# Nanobody design against UPF0102 protein A2X37_01350

Target, the bacterial UPF0102 protein A2X37_01350: MTRIATGKKAEDMAAEYLQAKGMIVIERNFRAKTGEIDLIARDADEIVFVEVRARASSGYGGAAASVDASKRRKVVRAASVWLAARGWDGPCRFDVVAVQGGRLEHIPGAFEADSR

Starting nanobody, numbered sequentially: QVQLVESGGGSVQAGGSLRLSCAASGTTSSIFIFGWFRQAPGKEREGVAALIPAAGLTYYADSVKGRFTVSLDNAKNTVYLQMNSLKPEDTALYYCAATKRLSSRHLSARYYDYWGQGTQVTVSA

A model of the two together, with the target as the first chain:
């Protein structure tokens, strides 16, 4: 329960941050059979799929910024479903927003197309 | 920059099998989708198969479903197209393609940025 409440606060902080950067948050908590996406935003004419991570560990951007292959796979699968459902054929990317202790690090393009 | 080199084409009788290879080099970690396309004489280039490695997803044209399988060997940065139960209608120049963006248009050639030179597949009756 505490972890869920912390995740919602982190998600709210991430959404506010992205909006302050001029992005439009268009959807939250998109769920597909094979995965889910925390935030979906538009940055100009690019769709941005955002993974929000709430960490208690030390250091921004280090191990906390890393997303394991299993989670990455699920997010890319959910994004593929979203793209097909909306008929989006424009550019898109994957971002990570790491939130720790009220501090926030935004890592644009954090998901490389890992072939693993 | 990404370079793609196809191999494994050749001649085979109907019902036979071939495996095409596509060796990828350069900034391959940024590729989201690999695709196989083909073009027969007098026809438009058409999508055959696509692979999204990060998601483990594959897509196939209806004409090849159940006969063709696309896969990737991560260690060799090589994409394969296993073609079974080949038909004369599969005769074409086969191209490997790649794109650095995720798209729902997996079998549409215009969404692919990088292309190989092609390898000929000929299936005789």
């Amino acid at each position: 329960m505490t972890r869920i409440a912390t995740g919602k606060k982190a998600e709210d902080m991430a959404a506010e941050y992205l909006q302050a950067k001029g992005m439009i948050v268009i959807e939250r908590n998109f769920r597909a059979k094979t995965g889910e996406i925390d935030l979906i935003a538009r940055d100009a004419d690019e769709i941005v799929f955002v993974e929000v991570r709430a960490r208690a560990s030390s250091g921004y951007g280090g191990a906390a910024a890393s997303v394991d292959a299993s989670k990455r796979r699920k997010v890319v699968r959910a994004a593929s479903v979203w793209l097909a459902a909306r008929g989006w054929d424009g550019p898109c990317r994957f971002d990570v927003v790491a939130v720790q202790g009220g501090r926030l690090e935004h890592i644009p393009g954090a998901f490389e197309a890992d072939s693993r | 920059q990404v370079q793609l080199v196809e191999s494994g084409g050749g001649s085979v009788q109907a019902g036979g099998s071939l495996r095409l290879s596509c060796a990828a080099s350069g900034t391959t970690s940024s590729i989201f989708i690999f695709g196989w396309f083909r073009q027969a004489p007098g026809k438009e280039r058409e999508g055959v198969a696509a692979l999204i490695p990060a998601a483990g997803l594959t897509y196939y044209a209806d004409s090849v479903k159940g006969r063709f399988t696309v896969s990737l060997d991560n260690a060799k940065n090589t994409v394969y197209l296993q073609m079974n139960s080949l038909k004369p209608e599969d005769t074409a120049l086969y191209y490997c393609a790649a794109t650095k963006r995720l798209s729902s248009r997996h079998l549409s050639a215009r969404y692919y940025d990088y292309w190989g030179q092609g390898t000929q597949v000929t299936v005789s009756a």

All structures and binding effects here are computed estimates that only experiments could confirm.

## CDR1, CDR2 and the nonpolar patch

The first design changes nanobody serine 29 to alanine and proline 53 to phenylalanine, and is expected to reduce affinity sharply. No reliable binding mode emerges. In the parent sequence, Ser29 in CDR1 forms a backbone hydrogen bond with target Ala113, while Pro53 in CDR2 only grazes target Arg73, Asp114 and Ser115. Replacing proline could loosen the loop, but the two effects cannot be separated.

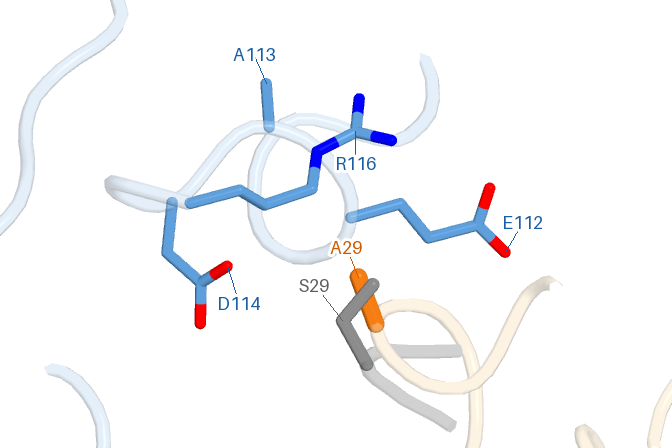
Serine 29 to alanine near target Ala113 and Asp114, with the old side chain gray, the new one orange and target residues blue. Dashes in these pictures mark polar contacts in a single prediction; the text goes by what most predictions agree on, which may be fewer bonds.

Changing alanine 55 to tyrosine and leucine 102 to methionine also brings a large expected loss of affinity, with placement uncertain. Ala55 normally sits against target Val76 and Arg77, its backbone hydrogen-bonded to the latter. Leu102 in CDR3 meets target Leu83 and Phe94. Either substitution might disturb a close fit.

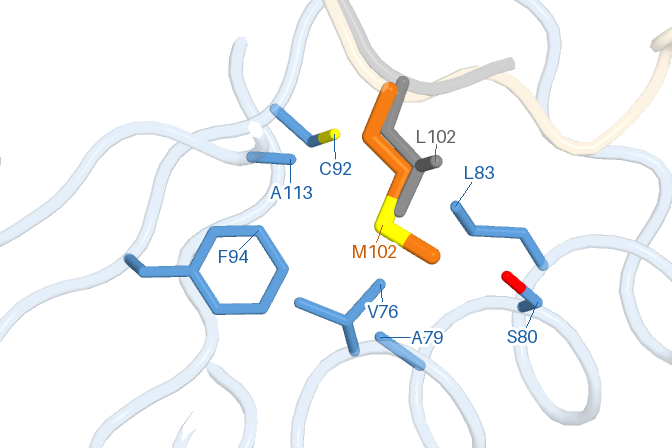
Leucine 102 to methionine near target Leu83, Cys92 and Phe94.

Leucine 57 to phenylalanine is expected to reduce affinity greatly, and the complex cannot be modelled with confidence. The leucine lies against target Arg77. Aromatic rings often stack on arginine, so the result suggests that shape matters more here than that general preference.

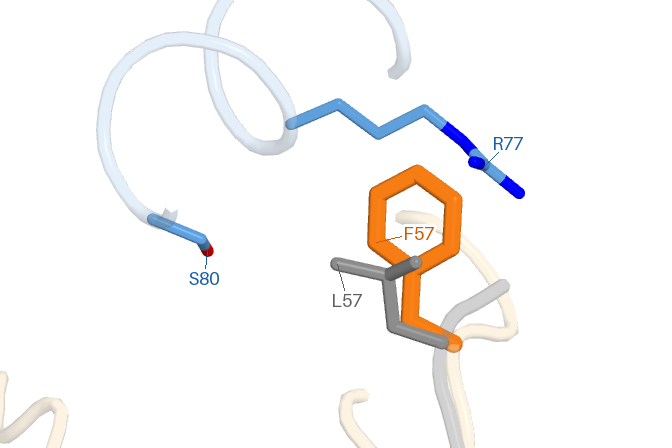
Leucine 57 to phenylalanine, overlaid on the earlier pose beside target Arg77 and Ser80.

Alanine 54 to valine is expected to enhance affinity. Alanine contacts only target Val76, whereas valine also reaches Arg72 and Ala113, probably filling spare room with its two extra methyl groups. Nanobody Ser29 gains a backbone hydrogen bond to target Asp114. This design becomes the parent sequence.

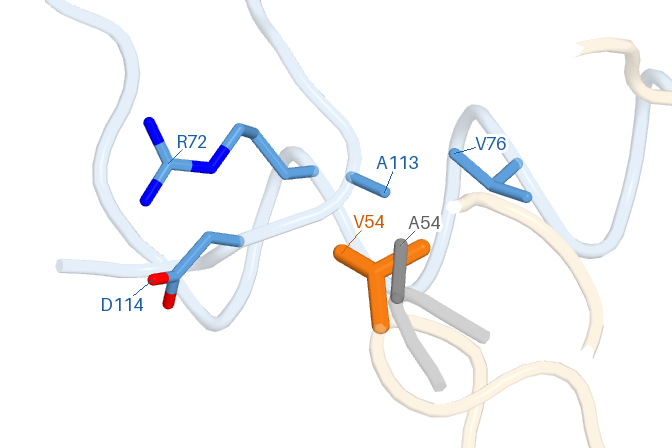
Alanine 54 to valine among target Arg72, Val76 and Ala113.

## Along the target helix and out to Asp89

With tyrosine 59 changed to isoleucine, expected affinity falls steeply and no dependable pose is found. The nanobody's tyrosine only brushes target Ser80, so its contacts do not explain the loss.

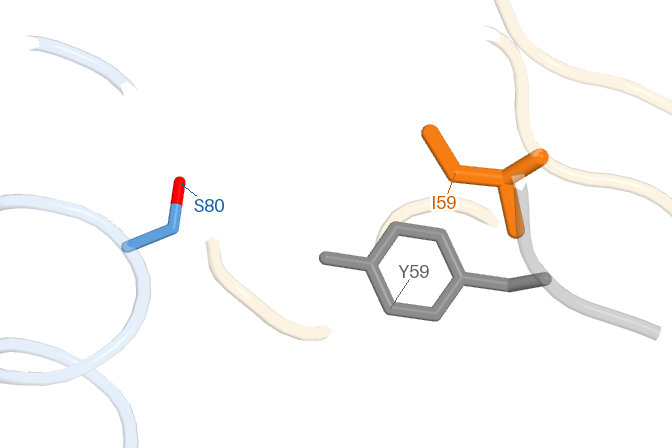
Tyrosine 59 to isoleucine near target Ser80.

Combining alanine 55 to leucine with arginine 105 to leucine is expected to reduce affinity severely, leaving the binding mode unresolved. The first change adds bulk where the nanobody backbone approaches target Arg77. The second removes the positive charge that CDR3 uses for a salt bridge with target Asp89. Either could be responsible.

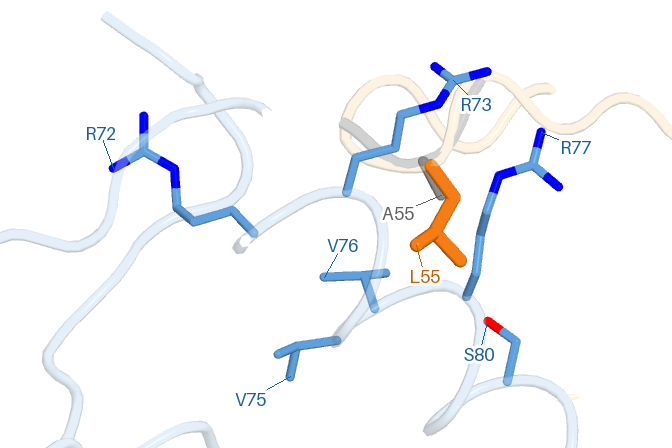
Alanine 55 to leucine, overlaid on the earlier pose near target Arg73, Val76 and Arg77.

Tyrosine 111 to aspartate produces a large drop in expected affinity and no trustworthy complex. This CDR3 tyrosine rests against target Asp89. Aspartate gives up the ring and would bring a negative charge near another, a plausible source of repulsion.

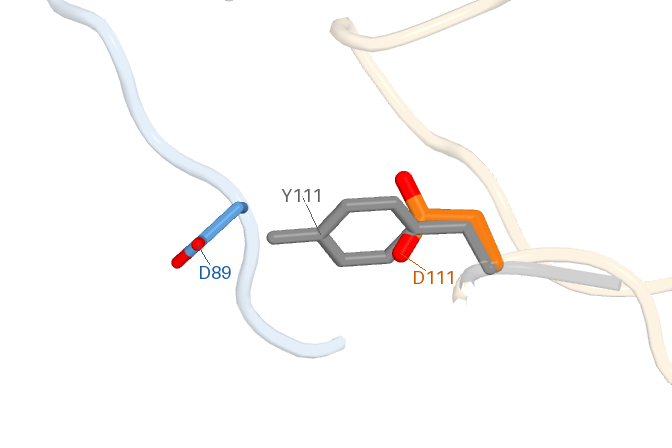
Tyrosine 111 to aspartate near target Asp89.

## The target's tail and Arg77

Serine 29 to tyrosine is expected to reduce affinity. The serine touches target Asp114 and hydrogen-bonds to it backbone to backbone, while tyrosine instead leans on target Arg116. That new contact apparently does not make up for the lost pairing with the target's C-terminal tail.

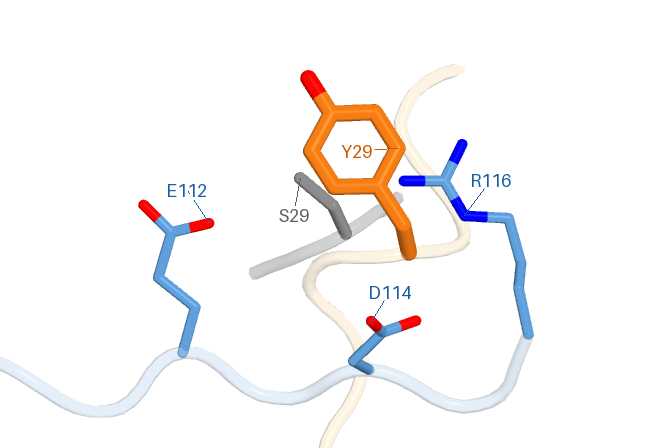
Serine 29 to tyrosine near target Glu112, Asp114 and Arg116.

For alanine 55 to aspartate, the expected reduction in affinity is large, and the nanobody has no convincing placement. An acid might seem suited to target Arg77, but this position also faces nonpolar target Val76. Tyrosine, leucine and aspartate all exceed alanine in size, so limited room would fit all three designs, though only aspartate is tested alone.

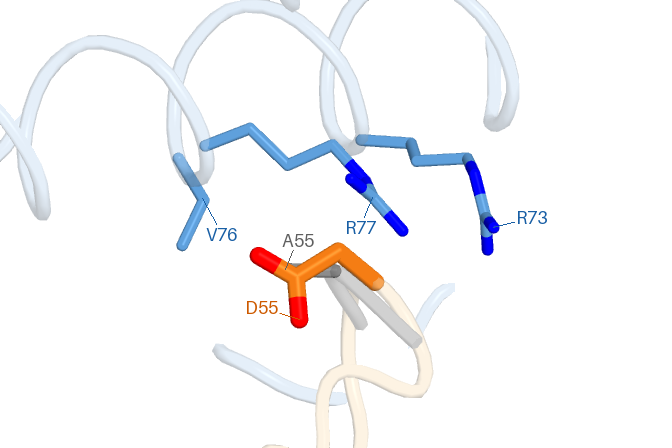
Aspartate replacing alanine 55, overlaid on the earlier pose by target Arg73, Val76 and Arg77.

Leucine 57 to tyrosine, together with arginine 105 to leucine, is expected to reduce affinity markedly. The resulting structure is uncertain. This design puts a ring where leucine meets target Arg77 and removes the salt bridge to target Asp89. Phenylalanine at 57 is unfavorable by itself, so the loss cannot be assigned to the missing arginine.

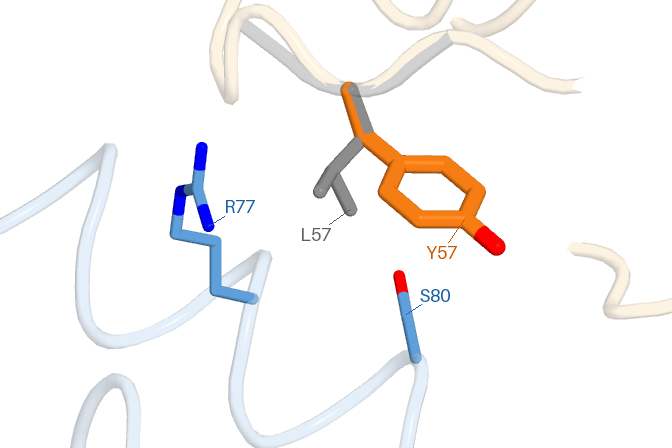
Leucine 57 to tyrosine, overlaid on the earlier pose next to target Arg77 and Ser80.

## Around Val76, Phe94 and Ala113

On its own, leucine 102 to methionine is expected to reduce affinity substantially, with no credible pose. In the current parent sequence, the leucine contacts target Val76, Leu83 and Phe94. Methionine is also nonpolar but is unbranched and more flexible, suggesting that this patch needs leucine's shape as well as its hydrophobicity.

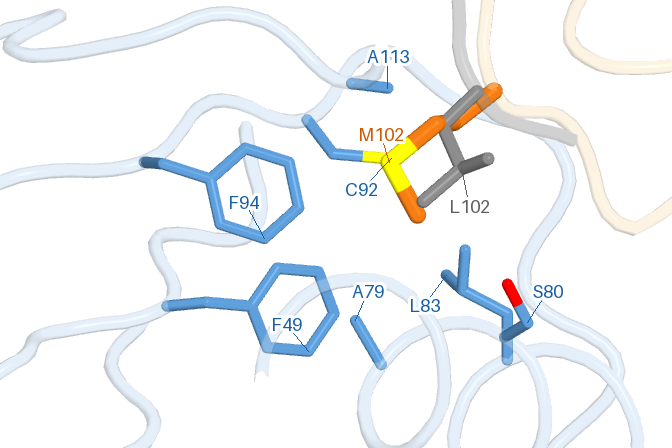
Leucine 102 to methionine near target Ala79, Leu83 and Phe94.

Expected affinity declines when serine 29 changes to proline. The backbone hydrogen bond with target Asp114 disappears, and proline only skims target Ala113. Nanobody Phe32 and Val54 also lose contact with that alanine. Proline lacks an amide hydrogen and constrains the loop, so, like tyrosine, it probably upsets the backbone pairing with the tail.

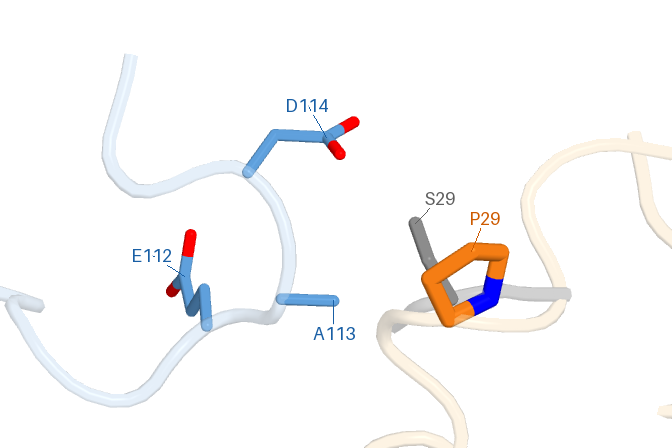
Serine 29 to proline beside target Glu112, Ala113 and Asp114.

Leucine 57 to valine is expected to reduce affinity considerably, and its binding mode remains in doubt. Valine may be too short to lie along target Arg77. With both smaller and aromatic replacements faring poorly, leucine's particular length and branching seem to matter.

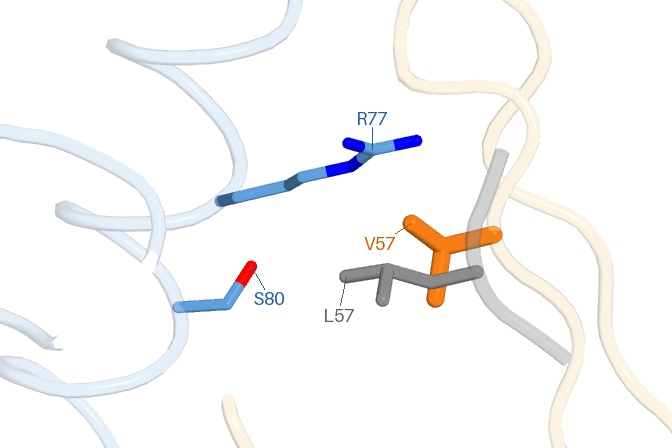
Leucine 57 to valine, overlaid on the earlier pose near target Arg77 and Ser80.

Changing phenylalanine 32 to tyrosine and valine 54 to glycine gives a major expected loss of affinity and no well-defined complex. Phe32 contacts target Val76, Phe94 and Ala113, and Val54 contacts target Arg72, Val76 and Ala113. The design adds a hydroxyl in mostly nonpolar surroundings while deleting a useful side chain, and either could cost binding.

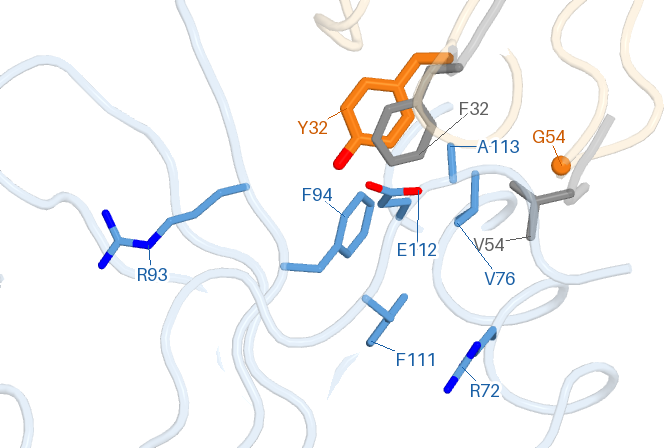
Valine 54 to glycine and phenylalanine 32 to tyrosine near target Arg72, Val76, Phe94 and Ala113.

Phenylalanine 32 to tryptophan is expected to enhance affinity. The larger ring keeps target Val76, Phe94 and Ala113 and extends to Glu112. Nanobody Val54 loses its contact with target Arg72, as does Leu102 with target Val76, but the broader aromatic surface apparently outweighs this. The change joins Val54 in the parent sequence.

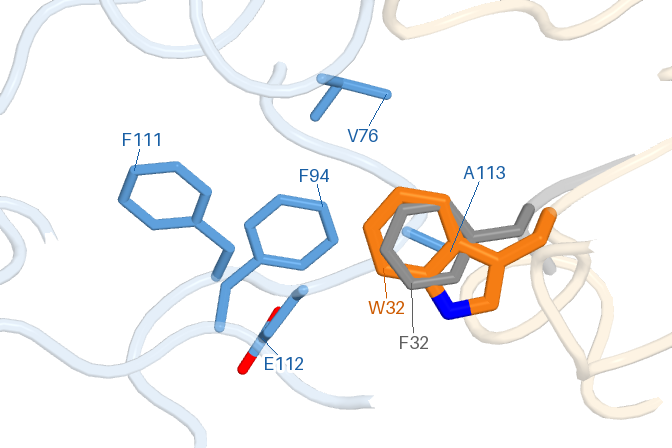
Phenylalanine 32 to tryptophan among target Val76, Phe94, Glu112 and Ala113.

## The two ends of the helix contact

An enhancement in affinity is expected from glycine 56 to glutamate combined with serine 104 to alanine. Glycine has only marginal contact with target Arg73 and Arg77, whereas glutamate lies against Arg73 and makes a backbone hydrogen bond to Arg77. Its charge may suit these arginines, although no salt bridge is modelled. Alanine keeps serine's contacts with target Leu83 and Ala84 and may better match their nonpolar character. Both changes are kept, and neither can be credited alone.

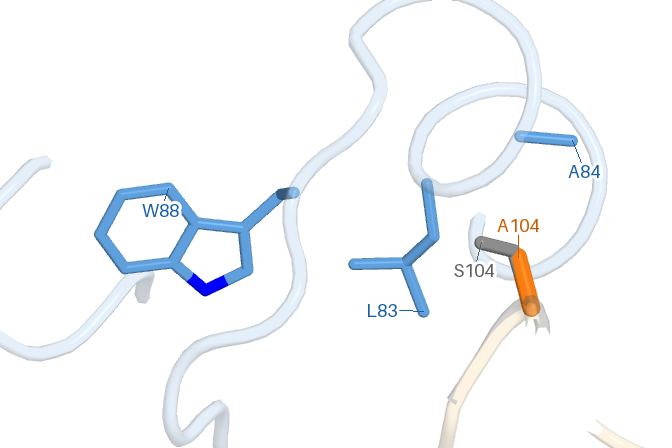
Serine 104 to alanine beside target Leu83, Ala84 and Trp88.

## What the target favors

The best design carries Trp32, Val54, Glu56 and Ala104. Its expected affinity is far above that of the starting nanobody, and its modelled interface is moderately confident.

Final nanobody: QVQLVESGGGSVQAGGSLRLSCAASGTTSSIWIFGWFRQAPGKEREGVAALIPVAELTYYADSVKGRFTVSLDNAKNTVYLQMNSLKPEDTALYYCAATKRLSARHLSARYYDYWGQGTQVTVSA

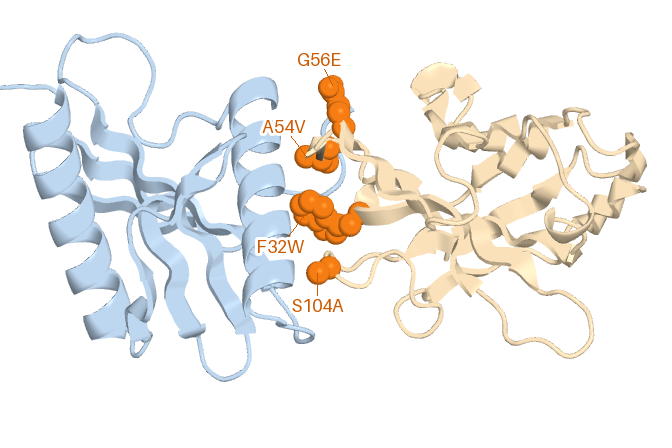
The final complex, with the target pale blue, the nanobody pale orange and side chains that differ from the start as orange spheres.

The predictions favor closely fitted nonpolar side chains over target Val76, Leu83, Phe94 and Ala113. On the nanobody, that means a large aromatic at 32, valine at 54 and leucine at 102, which also touches target Cys92 in the final model. Along the target helix, they favor a small Ala55 and a leucine at 57 against Arg77, with Glu56 and Ala104 supported as a pair.

At the edges, the models favor Ser29 for backbone pairing with target Asp114, and Arg105 and Tyr111 for a salt bridge and a hydrogen bond with target Asp89, though Arg105 is never changed alone. They disfavor tyrosine or proline at 29, aspartate at 55 or 111, isoleucine in place of Tyr59, and even seemingly mild swaps of the leucines at 57 and 102.